An aspartate in a surface loop anchored this site on a LysR family transcriptional regulator from Bacillaceae, meeting both an arginine and a tryptophan from the framework of a nanobody. All structures and binding outcomes here were computed, not measured.

Target sequence: MIKEGKYDLAIILDQKQEDPDLNFITIKEEQLVLVAKPDHHLVRFDHVSIKDLSGEKLIVTEQRCSYREIIENLYRSHAIRLEYSIELESIEAIKRCVSYGLGIAFLPLMTVVEEIKKGELACIPLSHPELNIYLQLVYHKKKWIPQSMQQLLNLLFLTGKS

Starting nanobody: QVKLQESGGGLVQPGESLTLSCAVSVRLNEDTQMGWYRQAPGKQREMVASISDSGNAIYLDSVKGRFTVSRDNTKNTVKLQMNSLKPEDTAIYYCNAIDLSGPKARFYWGQGTQVTVSS

Residues are numbered sequentially along each chain, not by an antibody scheme. The aspartate was target Asp46, within a stretch, Arg44 to Asp46, gripped by the framework. The binder's CDR1 and CDR2 loops faced target Lys117 and Lys118, while CDR3 reached from target Ile116 to a strand bearing Glu29 and Gln31.

## Design 1: CDR2

Ser52Asp+Asn56Gln was computed to weaken binding relative to the starting design. Binder Ser52 had grazed target Lys117, Lys118 and Gly119, and Asn56 had hydrogen-bonded to the Lys118 backbone. A longer amide might misplace that bond, but the variant had no reliable pose to check.

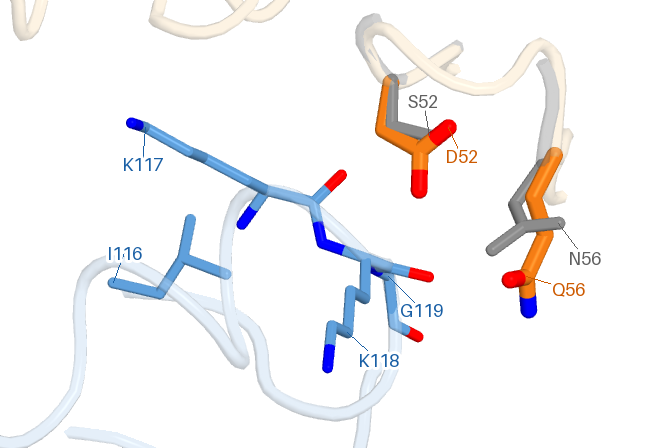
Ser52Asp+Asn56Gln laid onto the earlier pose near target Ile116 to Gly119, with old side chains gray, new ones orange and target residues blue. Here and below, any dashes link polar atoms that lie close in one sampled model; only those that persist from model to model count as bonds in the text.

## Design 2: CDR1 and CDR2

The Asp31Glu+Ile58Pro variant was predicted to perform worse than the starting design. Binder Asp31 had formed a salt bridge with target Lys117, and Ile58 had rested on target Pro38. Glutamate keeps the charge but changes its reach, and proline constrains the backbone; either could explain the uncertain placement.

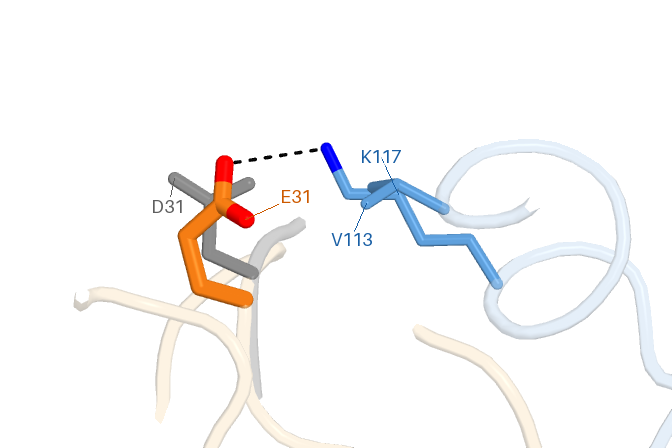
Asp31Glu beside target Val113 and Lys117.

## Design 3: CDR2 and CDR3

Ser54Glu+Lys104Arg made little difference to predicted binding. Binder Lys104 had packed against target Gln31; arginine added a salt bridge with Glu29 and hydrogen bonds to Asn132 and Tyr134. Binder Glu54 only brushed target Lys118. The extra contacts brought no evident benefit, and the starting design stayed.

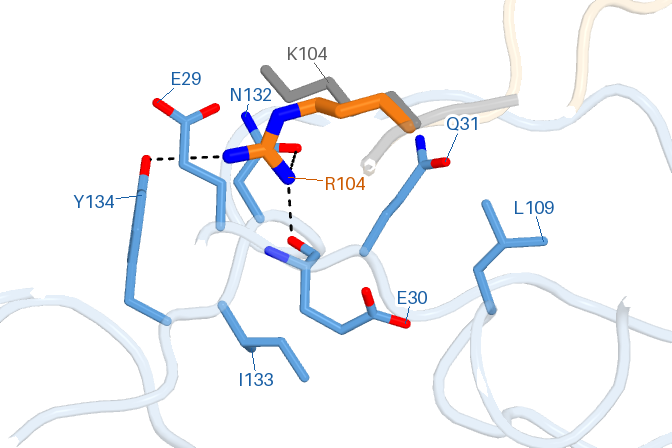
Lys104Arg among target Glu29, Gln31, Asn132 and Tyr134.

## Design 4: CDR2 and CDR3

Tighter binding was computed for Ile58Val+Ala105Tyr, which became the best design so far. Binder Tyr105 kept alanine's backbone hydrogen bond to target Gln31 and reached Leu109 and Cys123, plausibly covering hydrophobic surface beyond a methyl group's range. Val58 loosened its contact with target Pro38, while binder Gln44 gained a hydrogen bond to the target's His47 backbone. Neither substitution was tested alone.

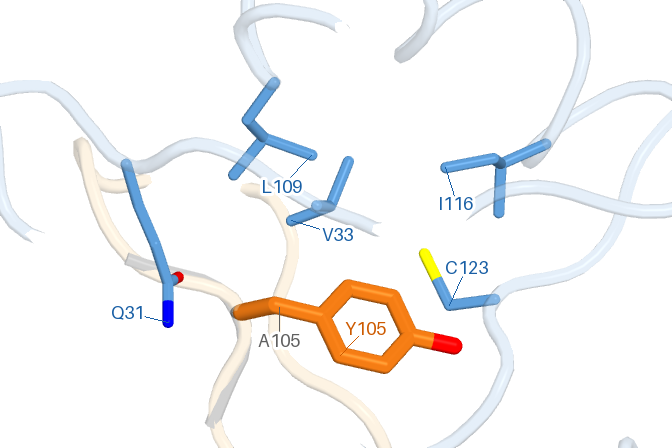
Ala105Tyr near target Gln31, Leu109 and Cys123.

## Design 5: CDR1 and CDR3

Gln33Val+Lys104Arg was predicted to perform far worse than the best design so far. Binder Gln33 had hydrogen-bonded to the backbone of target Ile116, which a valine side chain cannot do, and Lys104 had bonded to target Asn132. No trustworthy complex emerged, leaving the cause unresolved.

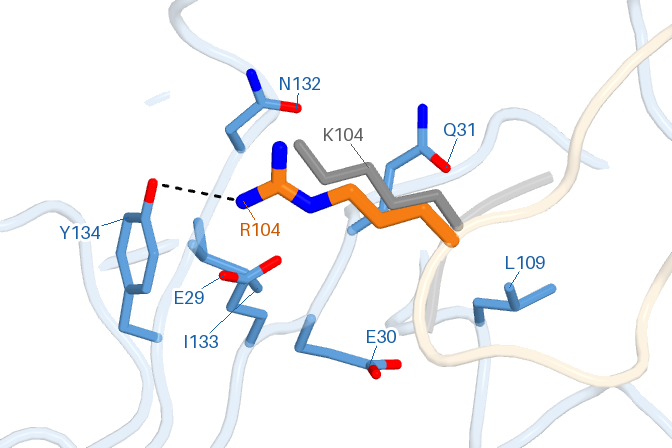
Lys104Arg near target Glu29, Gln31 and Asn132.

## Design 6: CDR2 and CDR3

For Asn56Leu+Lys104Gln, the predicted consequence was a large loss in binding. Leucine removed the binder amide that had bonded to the target's Lys118 backbone, and glutamine removed a positive charge beside target Gln31 and Asn132. Either might have mattered, but the model could not settle on a pose.

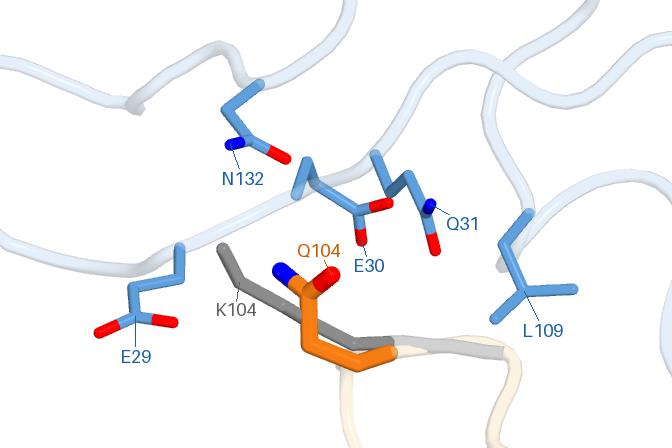
Lys104Gln near target Glu29, Gln31 and Asn132.

## Design 7: CDR1 and CDR3

Much weaker binding was computed for Glu30Leu+Pro103Leu. Binder Glu30 had skimmed target Lys117, and Pro103 had leaned on target Glu29. Both leucines introduced greasy bulk near charged residues, a possible mismatch, although the new contacts could not be determined.

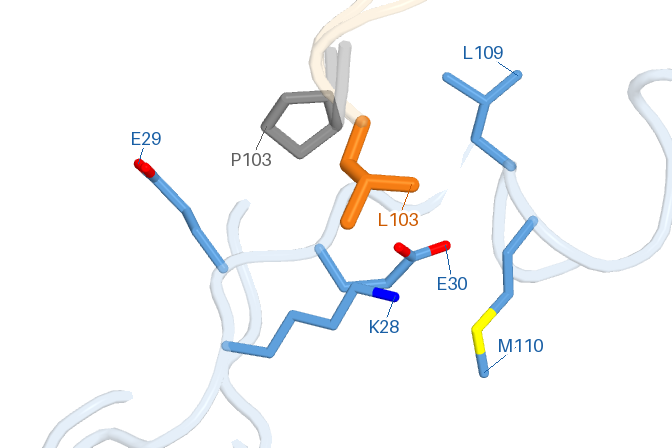
Pro103Leu near target Lys28, Glu29 and Glu30.

## Design 8: CDR3

The Gly102Ala variant was predicted to fall far below the best design so far. Binder Gly102 had made only glancing contact with target Leu109, yet one added methyl left the complex poorly defined. The loop may have needed glycine's backbone freedom or small size.

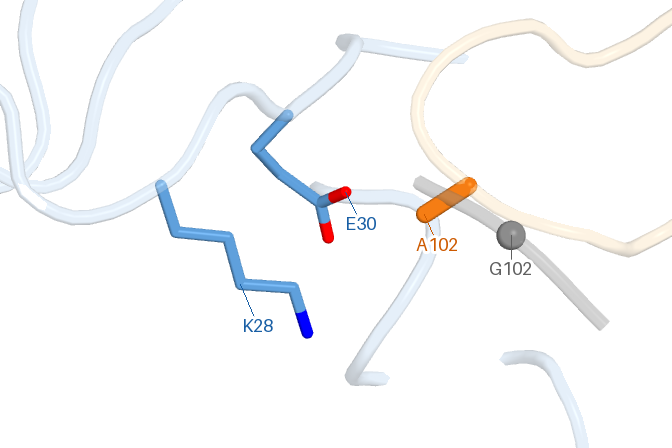
Gly102Ala near target Lys28 and Glu30.

## Design 9: CDR3

Lys104Thr brought a loss in predicted binding. Threonine still packed against target Gln31 but gave up the hydrogen bond to Asn132, and renewed packing of binder Val58 on target Pro38 did not compensate. A short, neutral side chain probably lacked the reach for this polar patch.

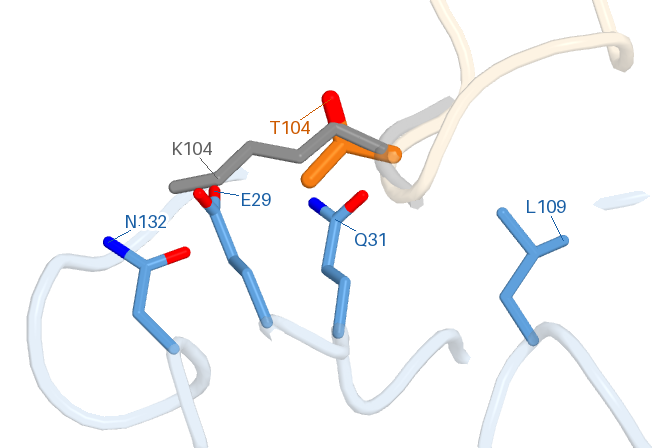
Lys104Thr near target Glu29, Gln31 and Asn132.

## Design 10: CDR3

Leu100Asp+Pro103Leu was computed to weaken binding greatly. Binder Leu100 had packed against target Ile116, and Pro103 against target Glu29. Burying a carboxylate beside isoleucine would be costly, but the placement was unreliable, and Pro103Leu had already featured in one large loss.

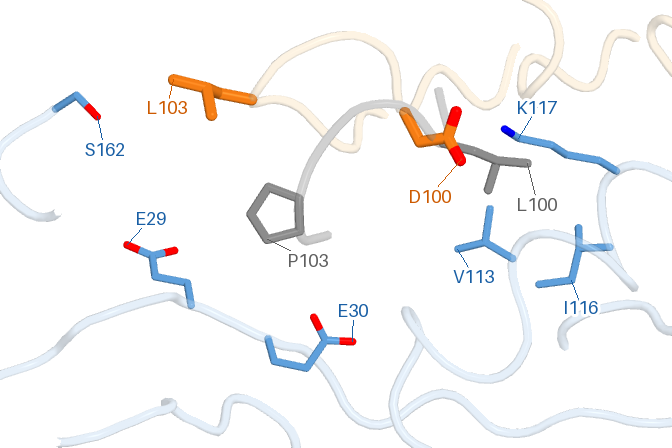
Leu100Asp+Pro103Leu laid onto the earlier pose near target Glu29, Val113 and Ile116.

## Design 11: CDR1 and CDR2

The Glu30Tyr+Ser52Asp variant was predicted to perform far worse than the best design so far. Both original binder residues had only grazed target Lys117, and no dependable pose remained. Those slight contacts did not explain the result, though Ser52Asp had now appeared in two losses despite the nearby target lysines.

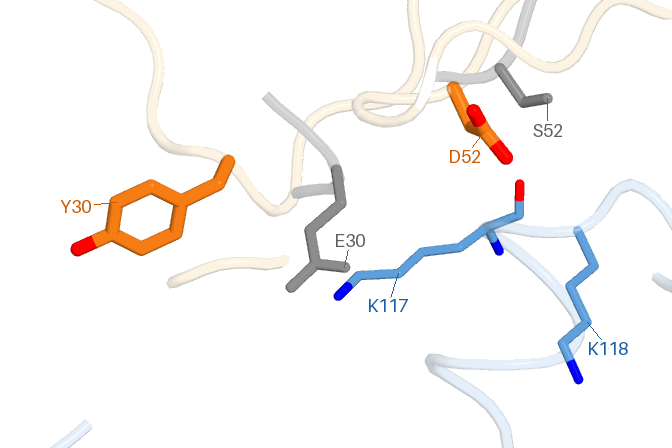
Glu30Tyr+Ser52Asp near target Lys117 and Lys118.

## Design 12: CDR3

Tyr105Met gave a predicted gain in binding and was carried forward. Methionine kept the backbone bond to target Gln31 and the packing against Leu109 and Cys123, perhaps fitting them more comfortably than a rigid ring. Next door, binder Lys104 traded its hydrogen bond to target Asn132 for a salt bridge with Glu29, which may also have helped.

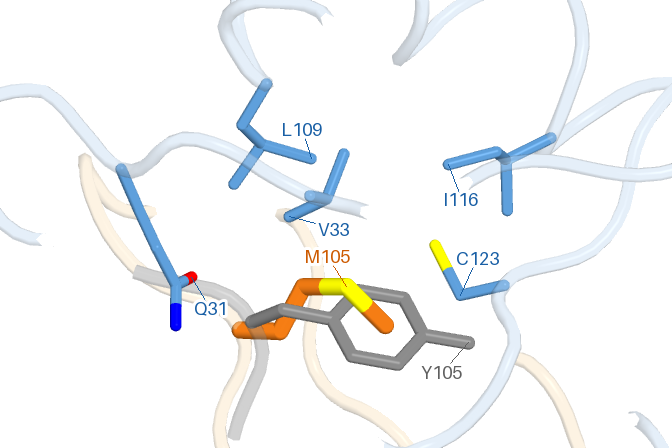
Tyr105Met near target Gln31, Leu109 and Cys123.

## Design 13: CDR2

Far weaker binding was computed for Ser52Trp+Ser54Gly. Both binder serines had lightly touched the target's lysine pair. Trp52 packed against target Ile116, Lys117 and Gly119 and bonded to the Ile116 backbone, while Gly54 had no lasting contact. Despite those additions, tryptophan may have crowded the interface, or glycine loosened the loop.

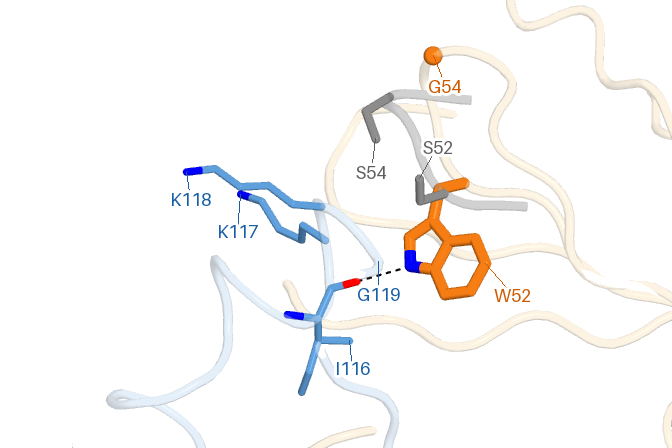
Ser52Trp+Ser54Gly beside target Ile116 to Gly119.

## Design 14: CDR3

The Phe107Arg variant was predicted to outperform the best design so far and replaced it. Binder Phe107 had by then lost steady contact with the target; arginine just reached target Cys123 and Pro125, and binder Leu100 gained packing against target Lys117. With so little direct contact, the benefit may have come from how CDR3 settled.

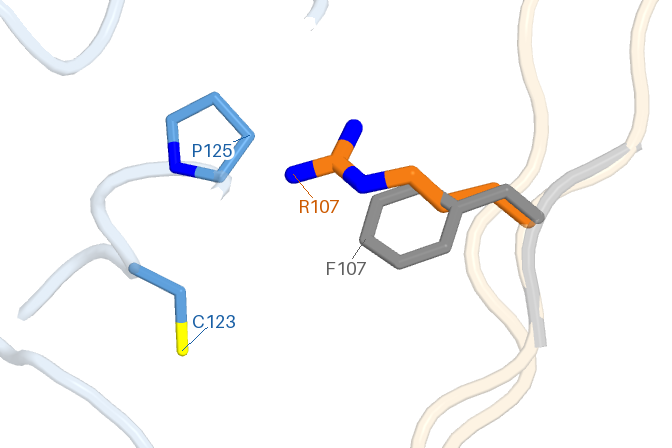
Phe107Arg near target Cys123 and Pro125.

## Design 15: CDR2

Ser54Tyr left predicted binding about the same and was not kept. Binder Ser54 had been hydrogen-bonding to the backbone of target Lys118, whereas tyrosine lay against Lys117 and Lys118. Packing apparently offset the lost bond.

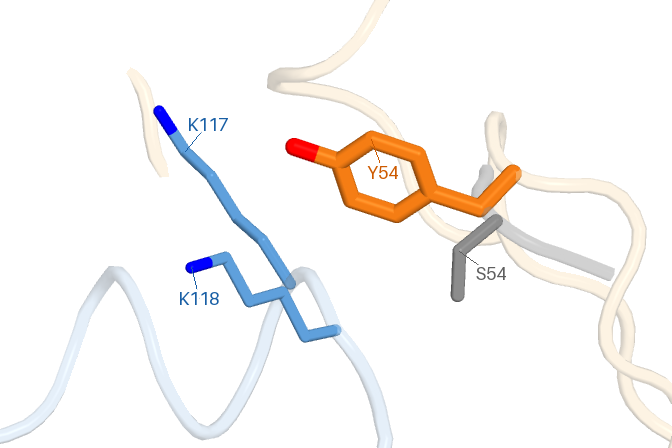
Ser54Tyr beside target Lys117 and Lys118.

## Design 16: CDR1 and CDR2

Gln33Val+Ser54Asn was computed to tighten binding and became the best design so far. Binder Asn54 kept serine's bond to the target's Lys118 backbone and added packing on that residue, as did binder Ser52. Val33 surrendered glutamine's bond and close packing with target Ile116. Asparagine's combination of bonding and packing was a plausible cause, but was never isolated. Gln33Val, part of the large loss in design 5, was evidently tolerable here.

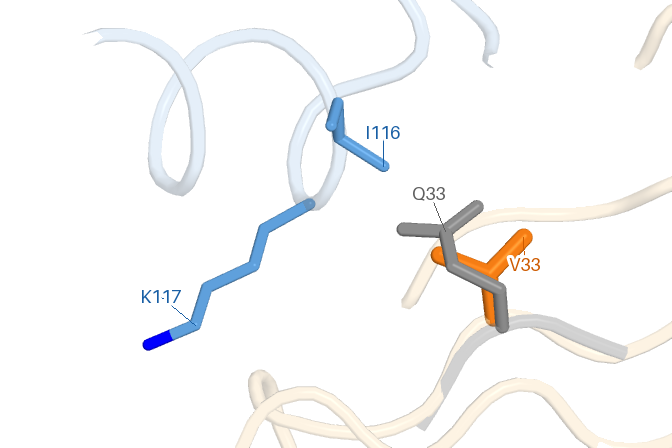
Gln33Val near target Ile116 and Lys117.

## Design 17: CDR3

The Pro103Gly variant was predicted to perform on par with the best design so far and was not adopted. Light contacts with target Glu30 and Leu109 persisted, but binder Lys104 lost its Glu29 salt bridge and Gln31 packing. Why that cost so little was unclear.

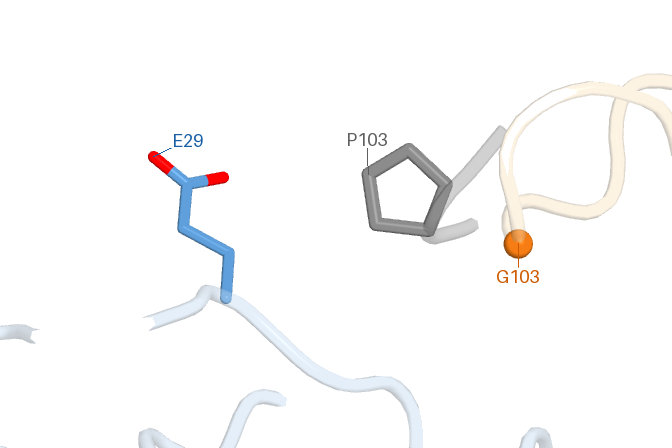
Pro103Gly near target Glu29.

## The resulting nanobody

Design 16 was the overall best, with a confidently modelled interface and far better predicted binding than the start. It carried Gln33Val, Ser54Asn, Ile58Val, Ala105Met and Phe107Arg.

Final sequence: QVKLQESGGGLVQPGESLTLSCAVSVRLNEDTVMGWYRQAPGKQREMVASISDNGNAVYLDSVKGRFTVSRDNTKNTVKLQMNSLKPEDTAIYYCNAIDLSGPKMRRYWGQGTQVTVSS

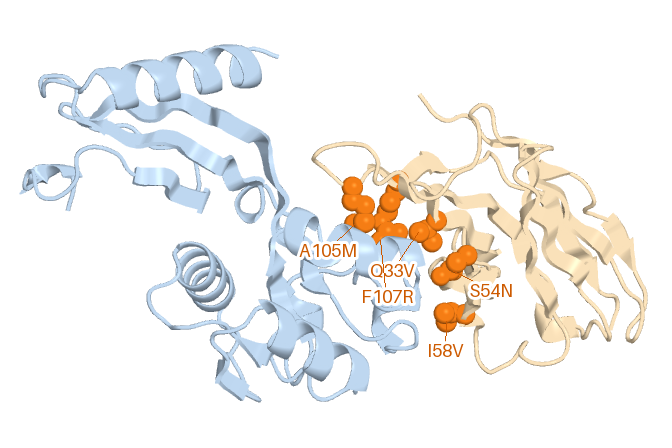
The final complex, target pale blue and binder pale orange, with side chains that differ from the start as orange spheres.

## What the target wants

The predictions favored a hydrophobic side chain at binder position 105, methionine over tyrosine, near target Cys123 and with its backbone bonded to Gln31. They favored arginine over phenylalanine at 107 and lysine over threonine at 104, facing target Glu29. Around target Ile116 to Lys118, the best design used hydrophobic Leu100, acidic Asp31, small Ser52, and asparagines at 54 and 56 to bond to the backbone. Binder Tyr37, Gln44, Arg45, Met47 and Trp109 held target Arg44 to His47, although none was varied.

The clearest changes to avoid were enlarging binder Gly102 to alanine and shortening Lys104 to threonine. Aspartate or tryptophan at 52, aspartate at 100, leucine at 103, and replacements of Glu30, Asp31 or Asn56 also accompanied predicted losses, but only in pairs. Additional contacts alone did not guarantee better predicted binding.